# Substitutions in an antibody Fv against an archaeal cysteine methyltransferase

The target was a cysteine methyltransferase from Archaea: MSANKKQKVKEKVYFFLKKIPKGKVTTYKAIANACNISPRQVGKILSENPYYNVPCHRVVRSDGNVGGFTWEEKQNQKKKITLLKKEGVNIKGKKILNFKQVFLYP

The starting Fv, numbered sequentially along each chain: VH: DVQLVESGGGLVQPGGSLRLSCTVSGISVSSANFTWVRQAPGKGLEYIGYIFSTGSTYYADSVKGRFTISKDTSKNTVYLQMNSLRAEDTAVYYCARARPNAVGFSLWGQGTLVTVSS VL: DIQMTQSPSTLSASVGDRVTITCQSSQNFTQPLQVSWYQQKPGKAPKLLIYWADELESGVPSRFSGSGSGTEFTLTISSLQPDDFATYYCAGGYSVSNVTFGQGTKLEIK

Folding the sequences together gives this model.
Amino acid sequence: MSANKKQKVKEKVYFFLKKIPKGKVTTYKAIANACNISPRQVGKILSENPYYNVPCHRVVRSDGNVGGFTWEEKQNQKKKITLLKKEGVNIKGKKILNFKQVFLYP
Amino acid sequence: DVQLVESGGGLVQPGGSLRLSCTVSGISVSSANFTWVRQAPGKGLEYIGYIFSTGSTYYADSVKGRFTISKDTSKNTVYLQMNSLRAEDTAVYYCARARPNAVGFSLWGQGTLVTVSS
Amino acid sequence: DIQMTQSPSTLSASVGDRVTITCQSSQNFTQPLQVSWYQQKPGKAPKLLIYWADELESGVPSRFSGSGSGTEFTLTISSLQPDDFATYYCAGGYSVSNVTFGQGTKLEIK
């Protein structure tokens, strides 16, 4: 994949993620399907997100587990949970309650 | 114990070049994000740019095209290559570890002074 | 281009005082991720105090707190200590290529 094509895919991921509002989440798999890439590629793209107004913390696992970023330690997962709770997402432990109600396709 | 140590500062003439090093210990430069910030004598902080753990780089408009951030994983070092230096580039240059996905520079080196003067 | 304007430029206070420093952004920040606060003592590197507008960095005394949203952000020291003599900076931005520090607030302890 050329450098220009890789950059276009990255911007597509960020574009879709910008649309996920406070109190809602999406998944690595949903973004991956929308961008025709793997969930692992989504994780890498999010790990190098240059935009602070792109809510990478709103991307979670398909099973409703908050998960983490591929490049983050366990300490960073705790802070991801903190951000989601501040936005009104109900979480017990590492799991989103009523996941079906807060999940959005990009 | 994570530590950042800048080196390579000194006196350089206008139009000259200089490379700064940020030697990292306690973590791999391939597992963390880093930034460069400068401070002119008696002035405030000025953001320069950013390097992701993956090697992707971004720059402030004031230095874009003149400065390049890179890293060498074998030496566990982040570099700032400064070209076409001007008097207004005179500053203490800091490297810092950056939190992912947020404005947050959590750990700083001691800084290295760059003086651009004829 | 985001401007971060701090007030006051200089602040004198006594030990035990409650101190508030304000940072105004030229544009509305939609997320807490976009703002942080730093302390810098003469001859030393800056130290992160607050990130995400209101989250205390590990190891920072609990007398420090952050608040704010939109265009106005505040750093508060609830009971000023002698060790708090320093210059304070806010920082904000939309991207890693567009981060701006405020001009600084020098806190002088009487």
């Amino acid at each position: 994949m050329s450098a220009n094509k890789k950059q276009k895919v990255k911007e597509k991921v960020y574009f879709f993620l910008k649309k996920i509002p406070k109190g809602k989440v999406t998944t690595y798999k949903a973004i991956a399907n929308a961008c025709n890439i793997s969930p692992r590629q989504v994780g890498k793209i999010l790990s190098e997100n240059p935009y602070y107004n792109v809510p990478c913390h709103r991307v979670v696992r398909s099973d409703g587990n908050v998960g983490g970023f591929t490049w983050e330690e366990k300490q960073n997962q705790k802070k991801k949970i903190t951000l989601l709770k501040k936005e009104g997402v109900n979480i017990k432990g590492k799991k989103i309650l009523n996941f079906k109600q807060v999940f959005l396709y990009p | 114990d994570v530590q950042l140590v800048e080196s390579g500062g000194g006196l350089v003439q206008p139009g000259g070049s200089l490379r700064l090093s940020c030697t990292v210990s306690g973590i791999s430069v391939s597992s963390a994000n880093f930034t460069w910030v400068r401070q002119a004598p008696g002035k405030g902080l000025e953001y320069i740019g950013y390097i992701f753990s993956t090697g992707s780089t971004y720059y402030a408009d004031s230095v874009k095209g003149r400065f390049t951030i890179s890293k060498d994983t074998s030496k566990n070092t982040v570099y700032l290559q400064m070209n076409s230096l001007r008097a207004e580039d005179t500053a203490v240059y800091y490297c810092a570890r950056a939190r992912p996905n947020a404005v947050g520079f959590s750990l700083w080196g001691q800084g290295t002074l760059v003086t651009v003067s004829s | 281009d985001i401007q971060m304007t701090q007030s006051p430029s200089t602040l004198s206070a006594s030990v035990g005082d409650r101190v508030t420093i304000t940072c105004q952004s030229s544009q509305n920040f939609t997320q807490p991720l976009q703002v942080s606060w730093y302390q810098q003592k003469p001859g030393k590197a800056p130290k992160l105090l607050i990130y995400w507008a209101d989250e205390l960095e590990s190891g920072v005394p609990s007398r420090f707190s952050g608040s704010g949203s939109g265009t106005e952000f505040t750093l508060t020291i609830s009971s000023l200590q002698p060790d708090d003599f320093a210059t304070y900076y806010c920082a904000g931005g939309y991207s890693v290529s567009n981060v701006t520090f405020g001009q600084g607030t020098k806190l002088e302890i009487k």

Every structure and change in binding described here was predicted by a computational model, and none was measured.

## Light E57→R and V99→A

We began with two substitutions. Light E57, in CDR-L2, had no steady contact with the target, while light V99, in CDR-L3, rested against the target's Y52.

The variant was a far poorer predicted binder, so the starting design remained the incumbent, our best so far. The model could not place the variant with confidence, leaving no contacts to interpret. Either the charge reversal or the shortened side chain could have been responsible.

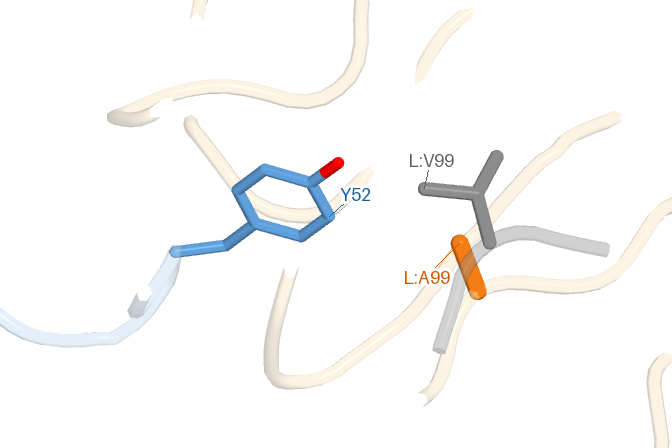
Light V99→A beside the target's Y52, with the old side chain gray, the new one orange and target residues blue. These views use one predicted model apiece and draw its polar contacts as dashes; the text counts only contacts that most of the models share.

## Heavy Y58→L

Heavy Y58, in CDR-H2, lay against the target's P50, as aromatic rings often do with proline.

With leucine there, the design was much less likely to bind, by the model, and was dropped. No reliable pose emerged, so we could not tell whether the trouble was the missing ring or the leucine itself.

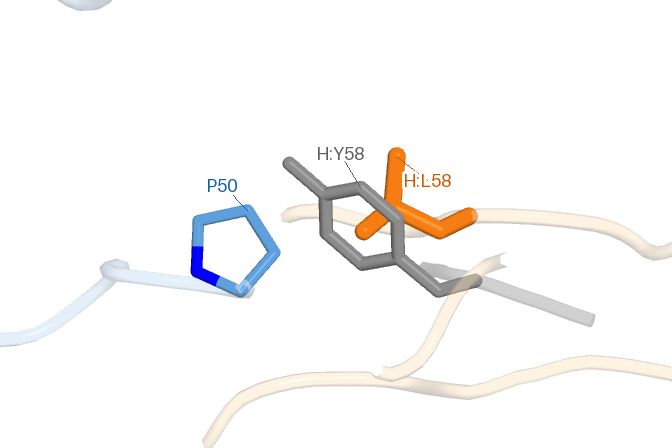
Heavy Y58→L with the target's P50.

## Light Y51→W and G93→Q

Light Y51, a framework residue, packed against the target's K79 and hydrogen-bonded to it. Light G93, in CDR-L3, only grazed the target's Y52.

Together these gave a far poorer predicted binder, and the incumbent stayed. Again the pose was uncertain. Both substitutions added bulk, so crowding was a possible cause, though we could not locate it.

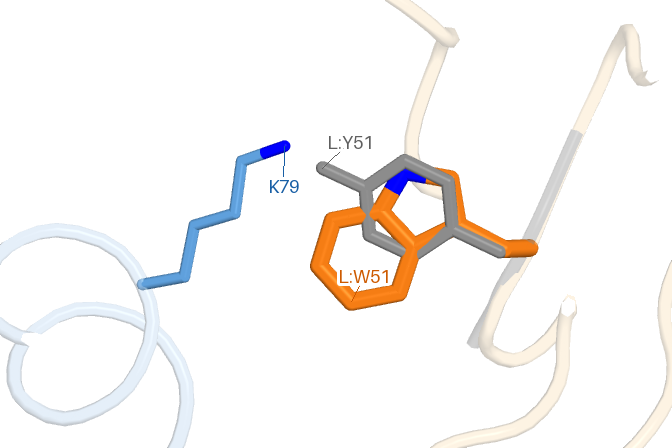
Light Y51→W near the target's K79, with the variant laid onto the earlier design's pose.

## Light Y51→W and W52→M

Here the same substitution at light Y51, the partner of the target's K79, came with one next door. Light W52, in CDR-L2, covered the target's K79, T82 and L83 along one helix.

The model made this variant less likely to bind, and it was set aside. Light W51 still leaned on K79 but made no hydrogen bond, and light M52 reached only L83. Losing the hydroxyl, the broad ring beside it, or both probably loosened the hold on that helix.

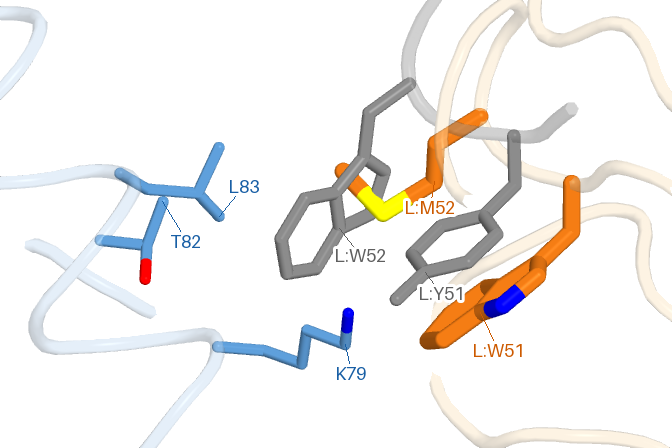
Light W52→M and Y51→W with the target's K79, T82 and L83.

## Heavy Y58→K and light S95→G

This trial replaced heavy Y58, on the target's P50, and light S95, a CDR-L3 residue lying against the target's Y51.

The result was a poorer predicted binder, and we kept the incumbent. The Fv settled into a different pose, where heavy K58 had no lasting contact and light G95 just brushed the target's E73. With the whole binder repositioned, neither substitution could be singled out.

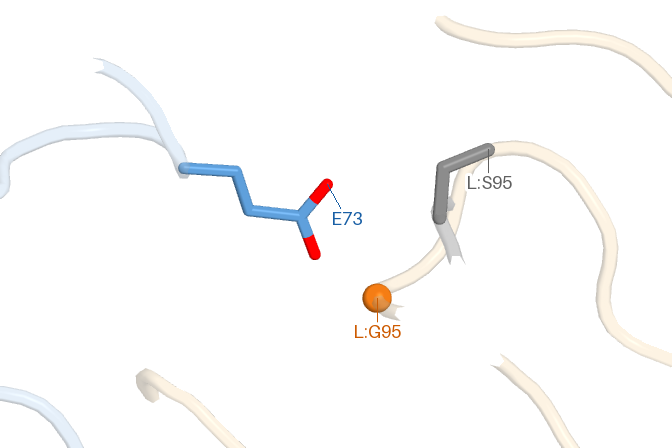
Light S95→G and the target's E73, with the old binder laid onto the new pose.

## Light L33→Y

Light L33, in CDR-L1, packed against the target's L83.

Tyrosine made a better predicted binder, which became the incumbent. It kept L83, extended to the target's Y52 and H57, and hydrogen-bonded to H57 and the backbone of V54. A ring tipped with a hydroxyl apparently suited this partly polar patch, offering bonds that leucine could not make.

Elsewhere, heavy R97 gained a salt bridge to the target's E73 and light Q34 met its N53. Heavy S56 lost its bond to the target's E48, and light V99 left Y52.

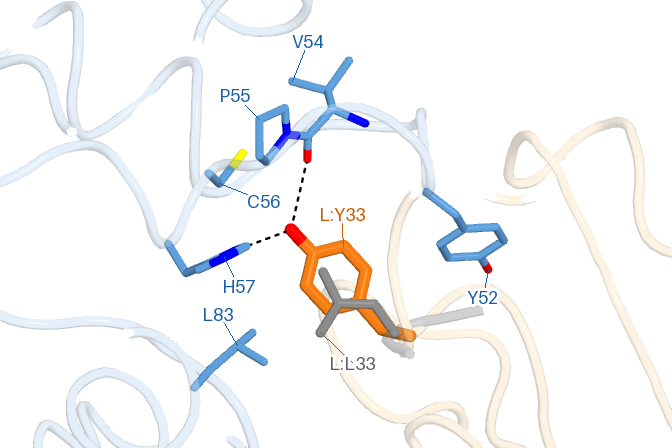
Light L33→Y among the target's Y52, V54, P55, C56, H57 and L83.

## Heavy Y58→G

On the new incumbent, we returned to heavy Y58 and its contact with the target's P50.

Glycine was about as likely to bind, by the model, and was not adopted. The P50 contact vanished, as did the heavy R97 salt bridge, and light Y33 rearranged its contacts. Meanwhile, heavy N101 gained hydrogen bonds to the target's N49 and L46 backbone, perhaps compensating. So the ring was dispensable in this background, and its loss alone seemed a weak explanation for the leucine result.

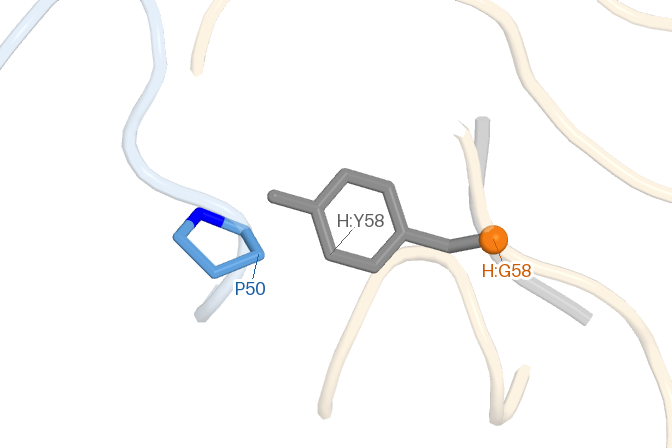
Heavy Y58→G with the target's P50.

## Light D54→G

Light D54, in CDR-L2, formed a salt bridge with the target's K86.

Predicted binding hardly moved, and the incumbent kept its aspartate. Glycine made no steady contact, and light Y33 lost touch with the target's Y52 and V54 backbone. The bridge may have been expendable because neighboring light E55 also paired with K86.

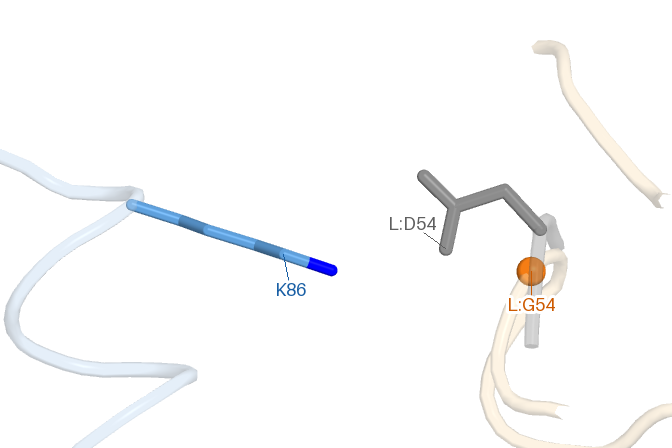
Light D54→G with the target's K86.

## Light Q31→Y

Light Q31, in CDR-L1, lay against the target's N53 and hydrogen-bonded to its R58.

This was neither a better nor a poorer predicted binder, so nothing was carried forward. The tyrosine packed against the target's N53, P55 and H57 but gave up the R58 bond. Wider packing may simply have balanced the lost polar contact.

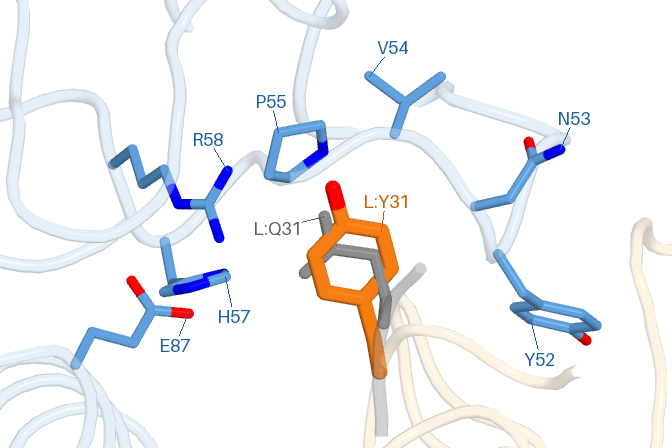
Light Q31→Y near the target's N53, P55, H57 and R58.

## Heavy R99→Y and light S95→Y

Heavy R99, in CDR-H3, formed a salt bridge with the target's E72 but also sat near its like-charged K79. Light S95 touched the target's Y51.

By the model, the pair left the likelihood of binding about level, and the incumbent stood. Heavy Y99 packed against K79, shedding both the bridge and the repulsion, while light Y95 covered the target's P50 and Y51. CDR-L1 contacts shifted, and heavy R97 lost its bridge to the target's E73. The gains and losses plausibly cancelled.

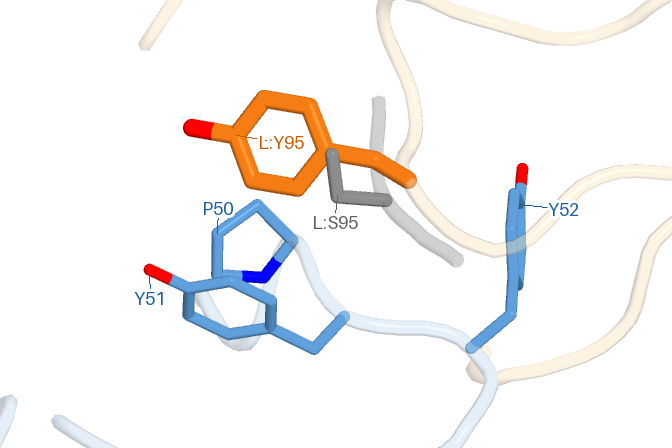
Light S95→Y with the target's P50, Y51 and Y52.

## Heavy N101→R and light Q31→L

Heavy N101, in CDR-H3, only skimmed the target's L46, N49, Y52 and W71. Light Q31 still contacted the target's N53 and R58.

This variant was more likely to bind, by the model, and both substitutions entered the incumbent. Heavy R101 packed against the target's C56 and F69 and hydrogen-bonded to the T70 backbone. Light L31 lay along the target's N53, V54 and P55. Heavy A102 also reached W71, and light Y33 switched its backbone bond from V54 to H57.

Arginine's reach and leucine's nonpolar surface both looked useful, but neither was tested alone.

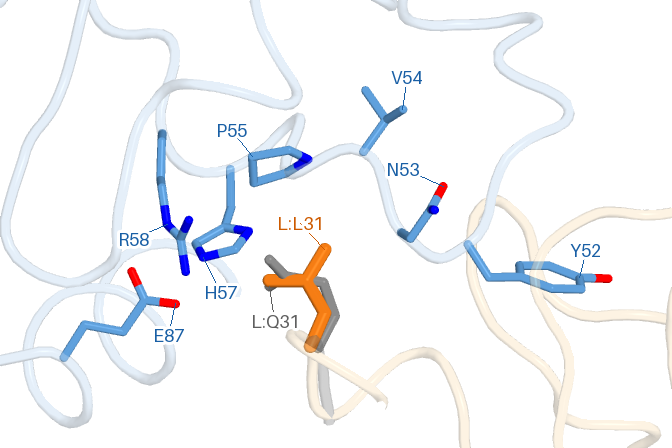
Light Q31→L near the target's N53, V54, P55 and R58.

## Light Y33→L and G93→A

Light Y33 now packed against the target's Y52, H57 and L83, and hydrogen-bonded to H57 and its backbone. Light G93 was scarcely in contact with Y52.

Out came a far poorer predicted binder, which was discarded. The restored leucine merely grazed the tyrosine's partners and lost the bonds, while light A93 pressed on Y52. That fit the earlier benefit of tyrosine alone. Still, both variants that enlarged light G93 had fared badly, so the alanine may have shared the blame.

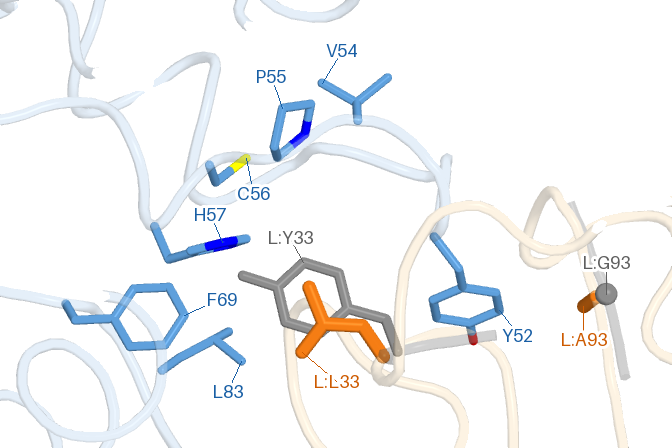
Light Y33→L and G93→A near the target's Y52, H57 and L83.

## Light L31→S and Y94→L

Light L31 covered the target's N53, V54 and P55. Light Y94, in CDR-L3, packed against N53 and made a backbone-to-backbone hydrogen bond with the target's Y52.

The model found this design much less likely to bind, and the incumbent held. Serine only brushed Y52, while light L94 kept the backbone bond but lost N53. Light Y33 also lost its bond to the target's H57 backbone. Stripping the packing from this target loop on both sides was the likely cost.

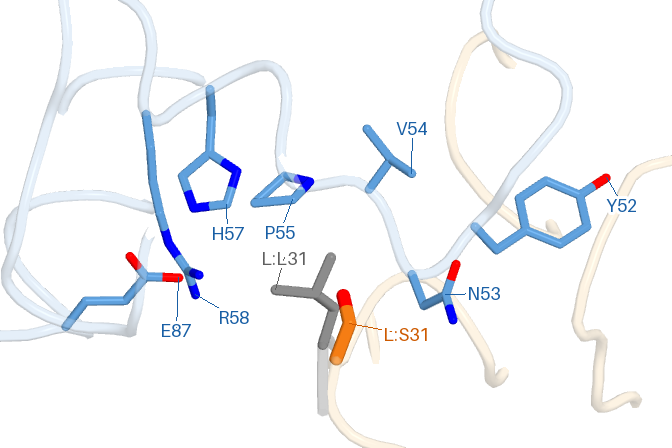
Light L31→S near the target's Y52, N53, V54 and P55.

## Heavy Y58→Q and light T30→I

Heavy Y58 still rested on the target's P50, and light T30, in CDR-L1, had only a glancing contact with its N53.

The combination was a poorer predicted binder and went no further. Isoleucine did pack against N53, but glutamine hardly reached P50. Heavy F52 also lost the target's E48, and heavy A102 its W71. Since glycine had been tolerated at heavy 58, these wider losses may have mattered more than the ring.

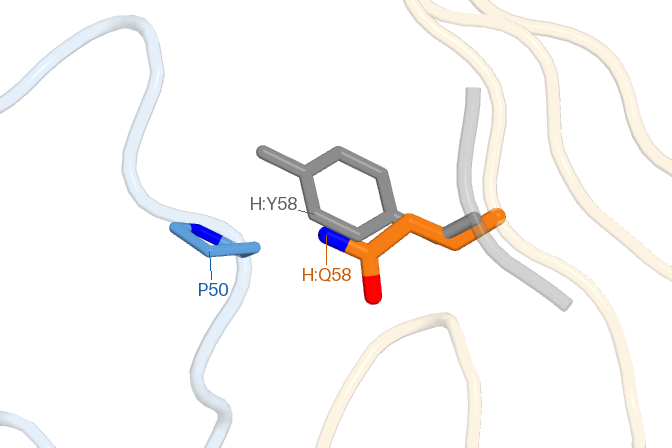
Heavy Y58→Q with the target's P50.

## Light Y51→S and S95→N

Light Y51 now packed against the target's W71 and hydrogen-bonded to its K79. Light S95 lay on the target's own Y51.

Binding became less likely, by the model, so neither substitution was kept. Asparagine preserved its contact, but serine barely reached W71 and lost the K79 bond. New salt bridges, from heavy R97 to the target's E72 and light E55 to K79, did not make up the difference. The missing tyrosine seemed the likelier cause, though it was not isolated.

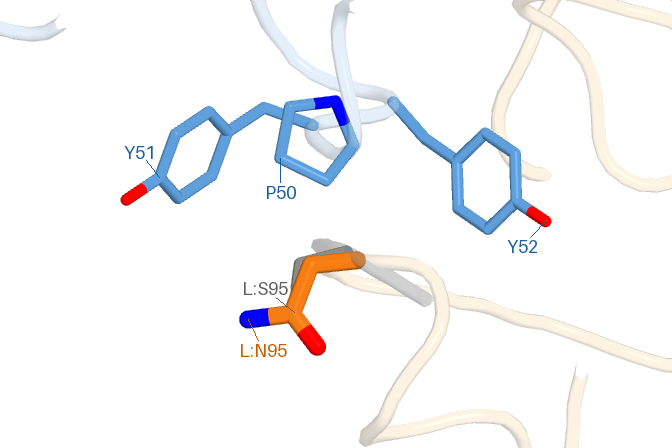
Light S95→N with the target's P50, Y51 and Y52.

## Heavy N33→Y

Heavy N33, in CDR-H1, made only faint contact with the target's E73.

With tyrosine, the design was a better predicted binder and took over as incumbent. The ring packed against the target's T70, as did heavy P100. Heavy S106 gained a hydrogen bond to the target's E72 and heavy F52 met its N49, although heavy A32 lost E73. The larger side chain probably filled a gap and helped seat the heavy chain against this loop.

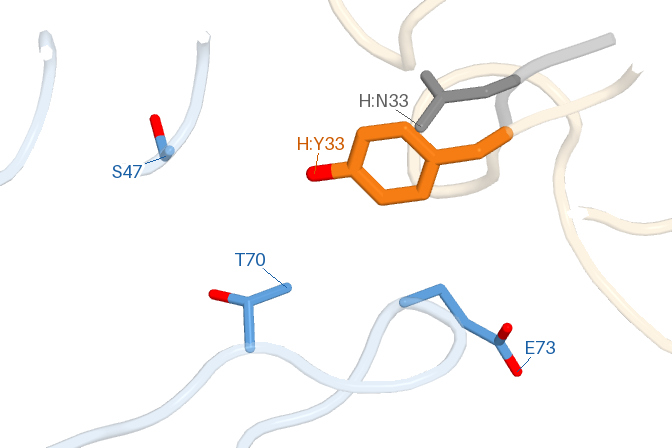
Heavy N33→Y with the target's S47, T70 and E73.

## The final design and what the target favored

The best design overall carried heavy N33→Y and N101→R with light Q31→L and L33→Y. It was a far better predicted binder than the start, with a confidently modelled interface.

Its sequence: VH: DVQLVESGGGLVQPGGSLRLSCTVSGISVSSAYFTWVRQAPGKGLEYIGYIFSTGSTYYADSVKGRFTISKDTSKNTVYLQMNSLRAEDTAVYYCARARPRAVGFSLWGQGTLVTVSS VL: DIQMTQSPSTLSASVGDRVTITCQSSQNFTLPYQVSWYQQKPGKAPKLLIYWADELESGVPSRFSGSGSGTEFTLTISSLQPDDFATYYCAGGYSVSNVTFGQGTKLEIK

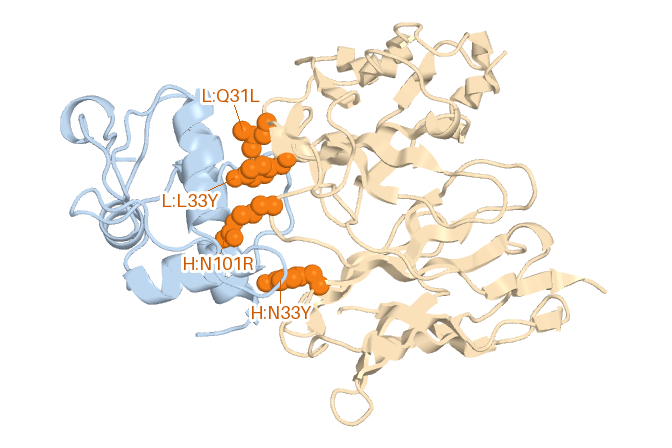
The whole final complex, with the target pale blue, the binder pale orange and side chains that differ from the start as orange spheres.

So what did this target want? Along its stretch from P50 to H57, the predictions favored close packing with well-placed hydrogen bonds. Tyrosine at light 33 had the clearest support. Leucine at light 31 and tyrosine at light 94 covered the target's N53, while light Y94 and V96 bonded backbone to backbone with its loop.

At the target's F69 to E73 loop, they favored tyrosine at heavy 33 and, with less certain credit, a long arginine at heavy 101. Heavy R97 and R99 complemented the acidic residues there. Against the target's K79 helix, tyrosine at light 51 and tryptophan at light 52 were best kept, whereas the light D54 salt bridge was optional.

The predictions discouraged shrinking those packing residues, enlarging light G93, and putting leucine, lysine or glutamine at heavy 58, though most of that evidence came from paired substitutions. The gains came when side chains with little contact were replaced by ones that fit more of the target, with the existing aromatic contacts left in place.